The target was a PD(D/E)XK endonuclease domain-containing protein from Pseudomonadota. Its binding site was a largely hydrophobic patch of β-strands, bordered by polar and charged residues.

The target sequence was: MTIATRPAQIVGNIGLYHACYKLSVHNWNVMPTSRNARGVDIICFSLDGARMLSMQVKTLSKRTAVPMGTNLDKIMGDFWIIVAGIALPDGPITYILLPHEVRAMTVQAKTGSYWLQHKHYATDAFKEAWGRIGSGH

The starting design, a 94-residue minibinder, was: DEEEKIGKYKLTIKDDKGNKYSYTAKATLKKFLKEAEKIIKKLIKKEKGDPDDYIIDLTKGPNGNIPGLITFRDKKKSKDDYRYLVMVIRRLDK

The predicted pose of the binder on its target:
């Protein structure tokens, strides 16, 4: 297994830290979870503590489909963040989606596995759309 | 020590379906956390989880807030079907 690539945990960490940085720039207090799985990767809360958001982060080395497994009930959080292309020279592009959008755009292959194709998530509506999440102000 | 002084605290919980719950009381933080845990267990049981098998991650937030994430399994024992609650404890008289 070569990887032009990093181990999957390191790939995931890169995307996690990138999302945390971007959310912090938008004045959220950011709590990455310490649990290493479970689907919710980040909790954000506003400065006054009155608003709480949860995020799922998916990180891709290149601009490829997101593997969704066989059970779409695992799609969770208030927002879904896709950090794509972390291994590319131009750096990552981040896409901000809602769970219901992820569910609606995910397709099932003949093998039974679900995939969220790059052409479906990589649109102008989602690209760097941090305003969809708002500000922790 | 702040944990030993009586304060006015509010717990807010949002589940993964968007339902919100709150509880406010004057108590020491230690006592308030005990009540918060009882509420969390009731909510897990309401959602068909095991109220004795969950993980809670708490941290320090700004202005003394205590945000947290609670993760639990459905009693149907689907090992990959974790559910969650998001919470914050705010001190109102500070």
């Amino acid at each position: 297994m070569t990887i032009a690539t990093r181990p999957a945990q390191i790939v995931g960490n890169i995307g996690l830290y990138h999302a945390c940085y971007k959310l912090s720039v938008h004045n959220w207090n950011v709590m990455p979870t310490s649990r290493n799985a479970r689907g919710v990767d980040i909790i954000c809360f506003s400065l006054d503590g009155a608003r709480m958001l949860s995020m799922q982060v998916k990180t891709l080395s290149k601009r490829t489909a997101v593997p969704m497994g066989t059970n779409l009930d695992k799609i969770m959080g208030d927002f879904w963040i896709i950090v794509a292309g972390i291994a590319l020279p131009d750096g990552p592009i981040t896409y901000i989606l809602l769970p219901h959008e992820v569910r609606a755009m995910t397709v099932q292959a003949k093998t039974g596995s679900y995939w969220l194709q790059h052409k479906h998530y990589a649109t102008d509506a989602f690209k760097e759309a941090w305003g969809r999440i708002g500000s922790g102000h | 020590d702040e944990e030993e002084k009586i304060g006015k605290y509010k717990l807010t919980i949002k589940d993964d379906k968007g339902n919100k719950y709150s509880y406010t009381a004057k108590a020491t933080l230690k006592k308030f956390l005990k009540e918060a845990e009882k509420i969390i267990k009731k909510l897990i049981k309401k959602e068909k989880g095991d109220p004795d098998d969950y993980i809670i991650d708490l941290t320090k937030g700004p202005n003394g807030n205590i945000p947290g994430l609670i993760t639990f399994r459905d009693k149907k024992k689907s090992k990959d079907d974790y559910r969650y609650l998001v919470m914050v404890i705010r001190r109102l008289d500070k």

All structures and binding effects described here were predicted computationally, and none was measured. Each design made one edit to the binder's parent sequence, meaning the best sequence found up to that point.

The first design had serine in place of Asp81, a loop residue with no stable contact to the target. Against the starting sequence, it likely won on predicted binding, and it became the parent. Ser81 hydrogen-bonded to target Asn71, while binder Lys14, Ile55 and Pro67 gained packing against target Met52, Arg38 and Met31, respectively. Removing a negative charge near target Asp73 may have helped the loop settle.

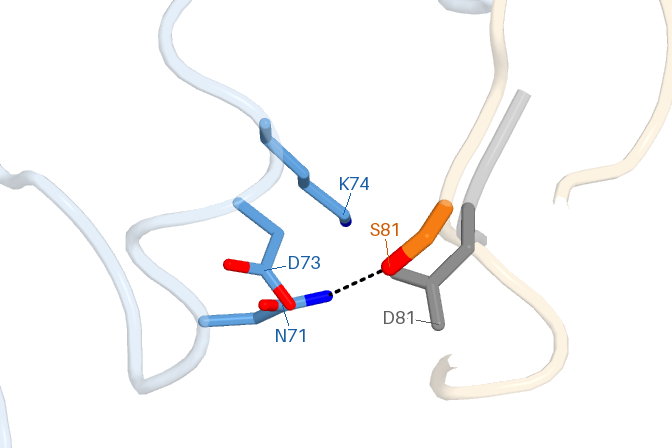
Serine (orange) in place of binder Asp81 (gray), with target Asn71, Asp73 and Lys74 in blue. Throughout, dashed lines are the polar contacts of just the one model drawn; the description keeps to bonds found in a majority of the models.

In the same loop, isoleucine was tried in place of Asp80, which hydrogen-bonded to target Asn71 and lay against target Lys74 in a salt bridge. The computed verdict for binding was impairment, and the edit was dropped. Ile80 found no lasting partner, binder Ser78 and Ser81 lost their hydrogen bonds to target Asn71, and binder Ile55 left target Arg38. The carboxylate probably anchored the loop as a hydrocarbon could not.

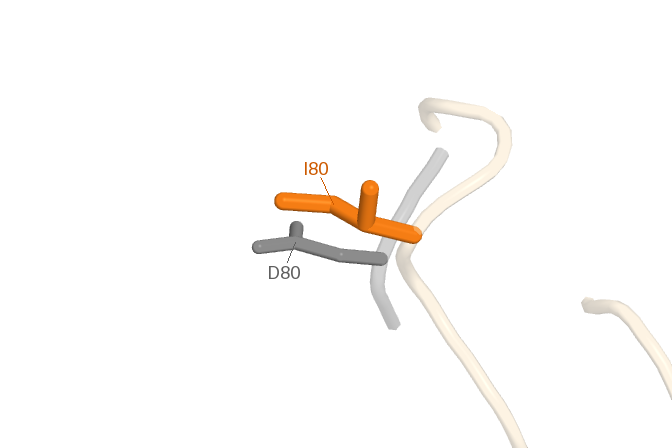
Isoleucine in place of binder Asp80.

Glutamine was then placed on the fifth strand in place of Val88, which rested against target Phe45 and Met52. The calculations indicated that this favored complex formation, and the edit was carried forward. Gln88 kept both contacts and added a hydrogen bond to the backbone of target Gly49. That bond, within reach of the longer side chain, plausibly outweighed the loss of packing between binder Thr12 and target Met52.

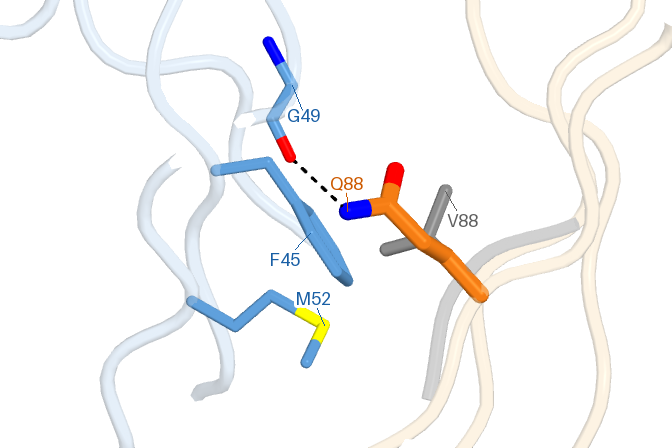
Glutamine in place of binder Val88, with target Phe45, Gly49 and Met52.

The next design had aspartate in place of Glu4, a loop residue without a persistent target contact. It likely tied with the parent sequence on predicted binding and was not adopted. Asp4 was equally unengaged, so shortening the side chain while keeping its charge presumably mattered little.

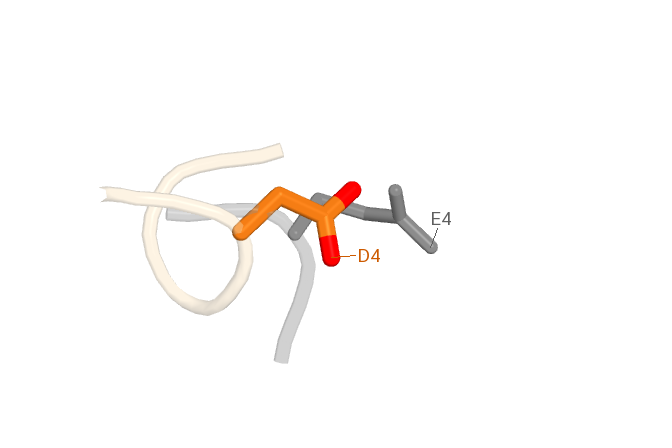
Aspartate in place of binder Glu4.

On the first strand, phenylalanine was introduced in place of Lys14, which lay against target Met52, hydrogen-bonded to its backbone and formed a salt bridge with target Asp78. The predicted verdict was severe impairment of binding, and lysine stayed. The variant could not be placed reliably on the target. An aromatic ring can supply neither polar interaction, which may explain the loss.

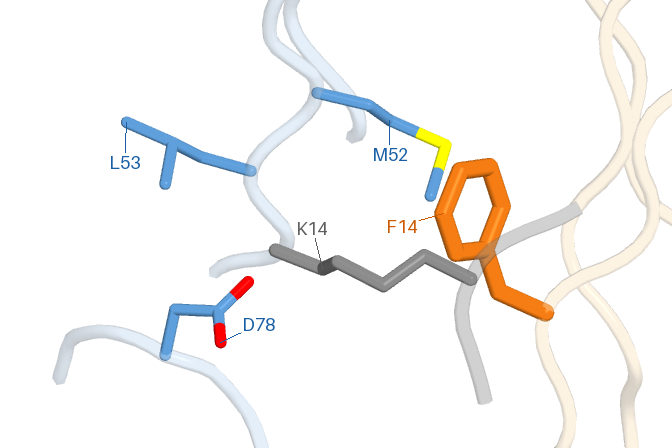
Phenylalanine in place of binder Lys14, with target Met52, Leu53 and Asp78.

The neighboring edit put aspartate in place of Ile13, which only grazed target Met52. In the calculations it strongly disfavored complex formation, and it was rejected. No dependable binding arrangement emerged. So faint a contact does not explain the result, but a charged residue with poor strand propensity may have disturbed the binder's own fold.

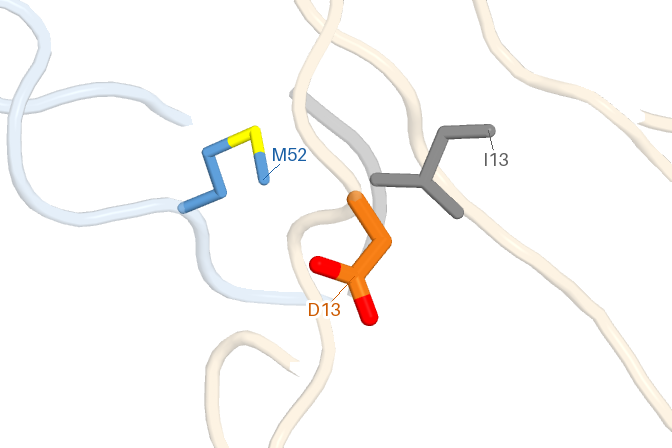
Aspartate in place of binder Ile13, overlaid on the parent pose, with target Met52.

On the third strand, asparagine was tried in place of Asp57, a hydrogen-bond partner of target Ser34. Against the parent sequence it likely lost on predicted binding, so aspartate remained. Asn57 held no stable contact, and binder Thr71 ceased to pack against target Arg38. Because the two side chains are similar in shape, the negative charge probably mattered beside this arginine-bearing target loop.

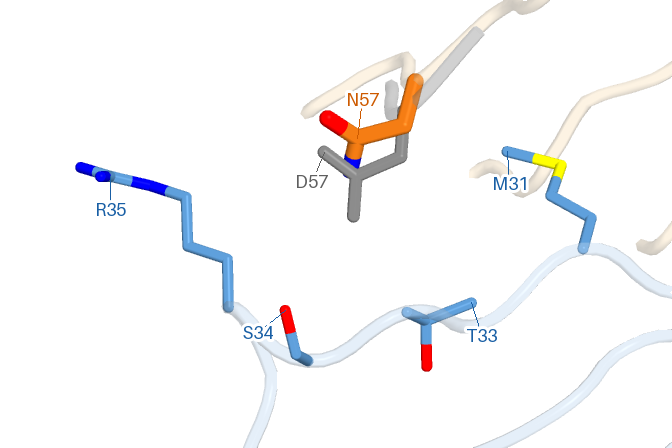
Asparagine in place of binder Asp57, with target Met31, Thr33, Ser34 and Arg35.

Another design carried serine in place of Lys14, the residue linking target Met52 and Asp78. The computed verdict was a large impairment of binding, and the edit was discarded. Ser14 merely brushed target Met52. Taken with the phenylalanine result, this suggested a need for lysine's combination of reach and positive charge.

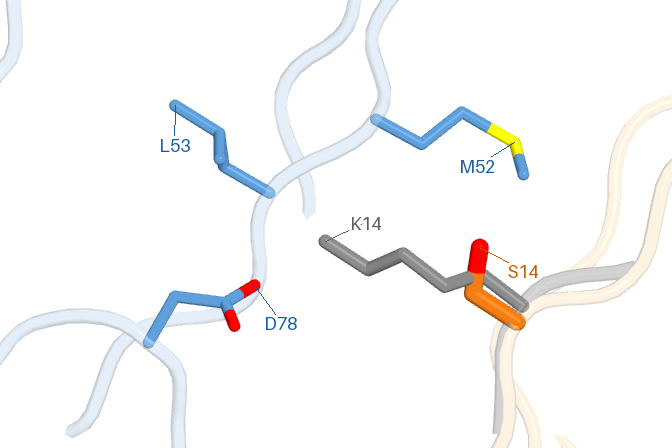
Serine in place of binder Lys14, with target Met52, Leu53 and Asp78.

Tyrosine was next examined in place of Asp57, whose parent contact was the hydrogen bond to target Ser34. The calculations indicated that it greatly disfavored complex formation, and the parent sequence stood. Tyr57 only skimmed target Pro32, Thr33 and Ser34. Binder Leu69 lost its packing against target Thr33, although binder Tyr84 gained a hydrogen bond to the backbone of target Asp78. The ring's bulk may have compounded the loss of charge.

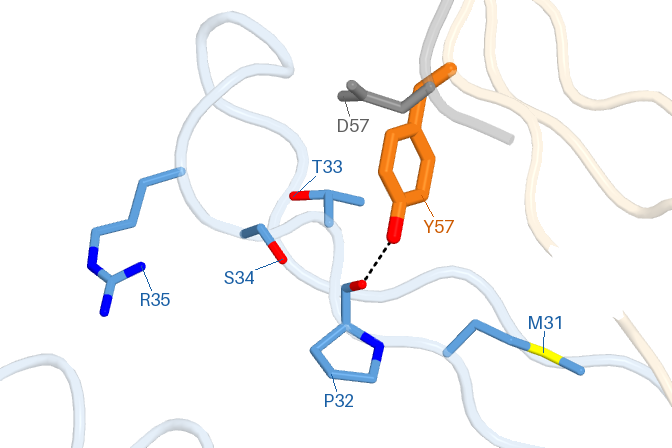
Tyrosine in place of binder Asp57, with target residues Met31 through Arg35.

Tyrosine was also tried in place of Asp80, the loop residue salt-bridged to target Lys74. It likely lost to the parent sequence on predicted binding by a wide margin and was set aside. Tyr80 leaned on target Arg38 instead, which apparently could not replace the charge pair that isoleucine had also given up.

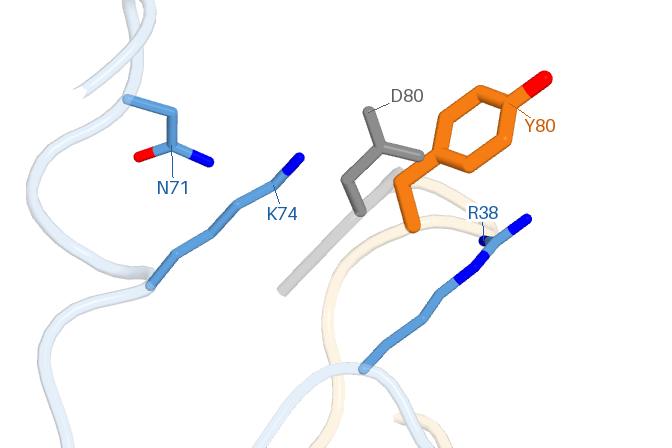
Tyrosine in place of binder Asp80, with target Arg38, Asn71 and Lys74.

The following design had phenylalanine in place of Val86, a fifth-strand residue seated against target Ile43 and Met52. The modelled verdict for binding was severe impairment, and valine was retained. The complex had no trustworthy pose from which to read contacts. Although hydrophobic, the ring was probably too large for the space valine occupied.

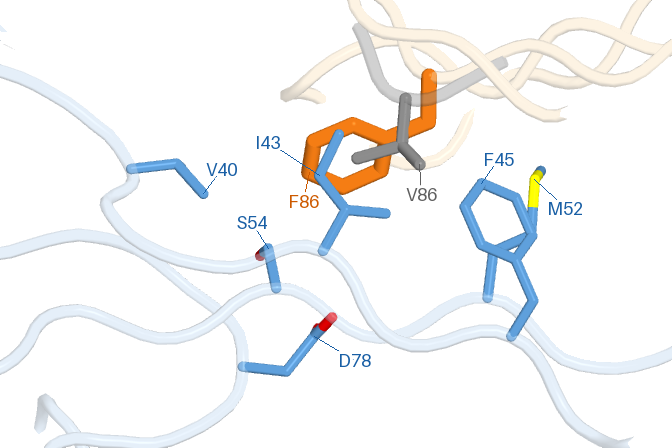
Phenylalanine in place of binder Val86, with target residues including Ile43, Phe45 and Met52.

Aspartate was then restored in place of Ser81, which in the current parent only lightly touched target Asn71 and Asp73. By calculation, the reversal disfavored complex formation, and serine stayed. Asp81 hydrogen-bonded to target Asn71 but brought its charge close to target Asp73. Since either residue could make that bond, serine's advantage more likely lay in avoiding repulsion.

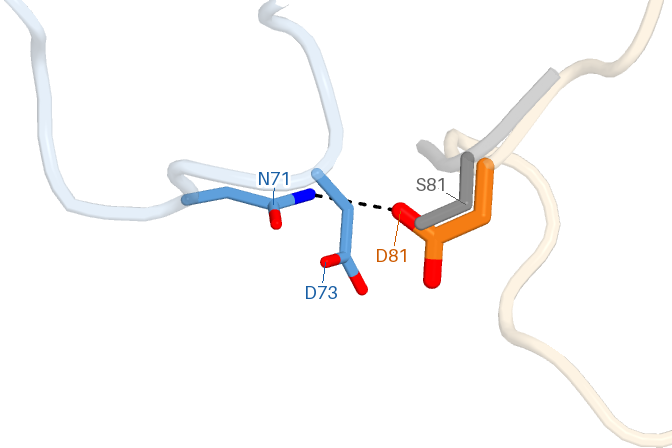
Aspartate in place of binder Ser81, with target Asn71 and Asp73.

On the fifth strand, arginine was introduced in place of Tyr84, which packed against target Val40, Ser54, Met76 and Gly77 and hydrogen-bonded to that serine. Against the parent sequence it likely lost heavily on predicted binding, and it was not kept. Its position on the target was left uncertain. A flexible, charged side chain presumably suited this partly nonpolar surface much less than a ring tipped with a hydroxyl.

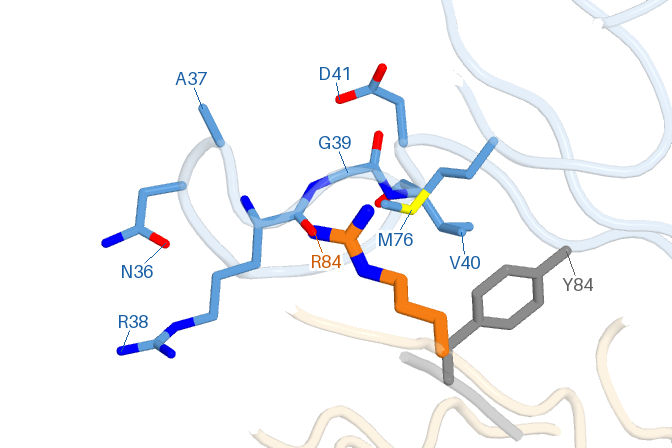
Arginine in place of binder Tyr84, overlaid on the parent pose, with target residues Asn36 through Asp41 and Met76.

On the fourth strand, methionine was tried in place of Pro67, which contacted target Met31 and Phe45. The predicted verdict for binding was improvement, and the edit joined the parent sequence. Met67 lay against target Asn29 and Phe45, and binder Thr12 regained its contact with target Met52. The flexible side chain may have fitted this surface better, or removing proline may have eased the strand's geometry.

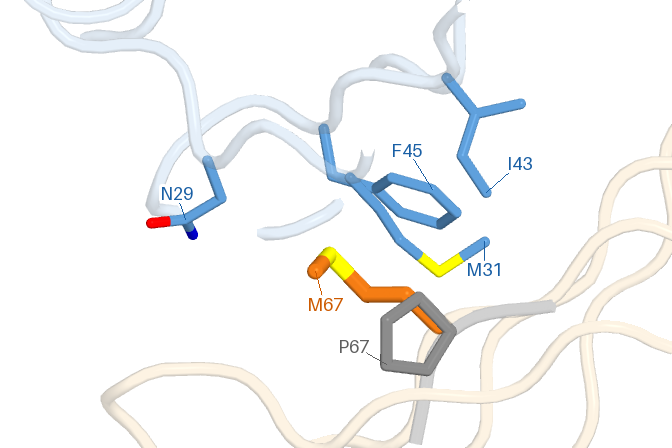
Methionine in place of binder Pro67, with target Asn29, Met31, Ile43 and Phe45.

The next design put glycine in place of Thr59, a third-strand residue resting on target Met31. The calculations indicated that this was about neutral toward complex formation, and threonine remained. Gly59 scarcely reached target Met31, while binder Asp57 gained packing against target Ser34. Either the threonine contact contributed little or the new one offset its loss.

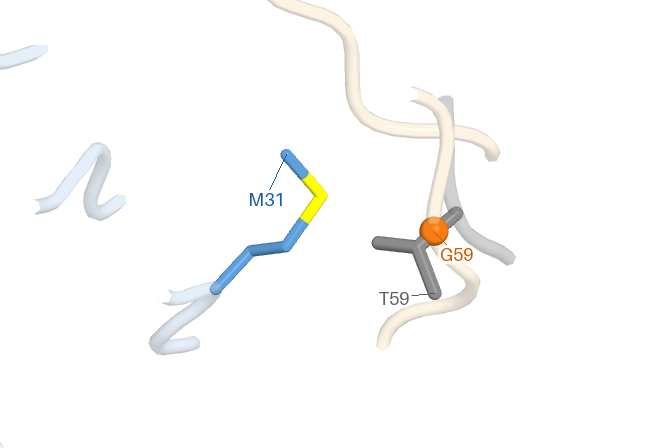
Glycine in place of binder Thr59, with target Met31.

Valine was reinstated in place of Gln88, which touched target Phe45 and Met52 and bonded to the backbone of target Gly49. This design likely fell far behind the parent sequence on predicted binding, so glutamine stayed. Val88 preserved the packing but not the hydrogen bond. A new bond from binder Lys20 to the backbone of target Ala50 apparently did not compensate, supporting the inference that glutamine's amide mattered.

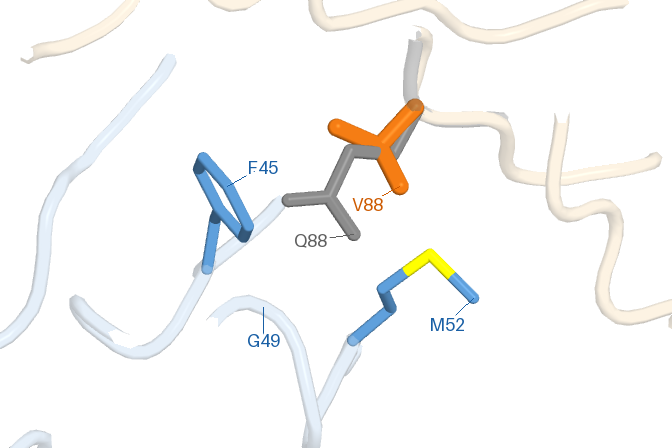
Valine in place of binder Gln88, with target Phe45, Gly49 and Met52.

Proline was introduced in place of Arg73, a fourth-strand residue with no consistent target contact. The computed verdict for binding was essentially no change, and the parent sequence was kept. Pro73 grazed target Arg38, the backbone of binder Thr71 hydrogen-bonded to that arginine, and binder Asp57 bonded to the backbone of target Ser34. These added contacts do not explain the tie.

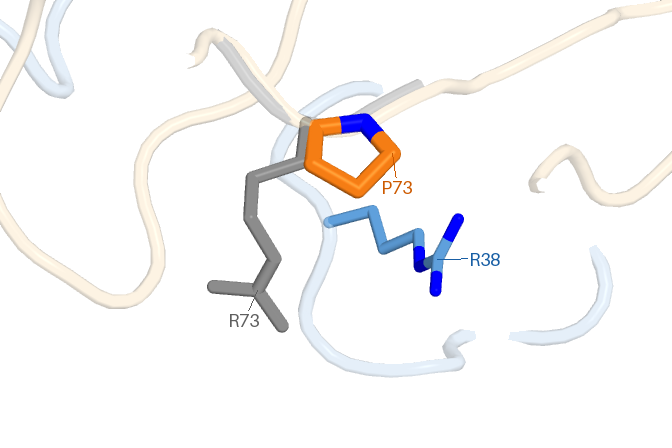
Proline in place of binder Arg73, with target Arg38.

The best design overall combined serine in place of Asp81, glutamine in place of Val88 and methionine in place of Pro67. It was predicted to bind far better than the starting design, with a confidently modelled interface.

Its sequence was: DEEEKIGKYKLTIKDDKGNKYSYTAKATLKKFLKEAEKIIKKLIKKEKGDPDDYIIDLTKGPNGNIMGLITFRDKKKSKDSYRYLVMQIRRLDK

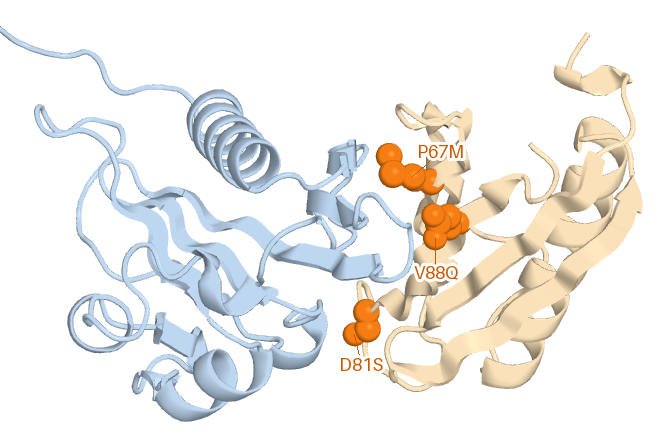
The whole final complex, with the target in pale blue, the binder in pale orange and side chains that differ from the start as orange spheres.

Against this target, the predictions favored a binder sheet with closely fitted nonpolar side chains. These included tyrosine at position 84 against target Val40, Ser54 and Met76, a compact valine at 86 against target Ile43 and Phe45, and methionine at 67 against target Asn29 and Phe45. Binder Leu69 also packed in this region but was never varied.

Around that center, the predictions favored polar side chains matched in reach and charge to their partners. Binder Lys14 paired with target Asp78 and the Met52 backbone, and binder Gln88 reached the backbone of target Gly49. Aspartate was preferred at binder positions 57 and 80, near target Ser34 and Lys74, although neither held a stable contact in the final model. At position 81, beside target Asp73, neutral serine was preferred. Binder positions 4, 59 and 73 each tolerated the one edit tried. The predictions argued against removing the charges at 14, 57 or 80, placing aspartate at 13 or 81, introducing arginine at 84, crowding 86 with an aromatic ring, or giving up the amide at 88.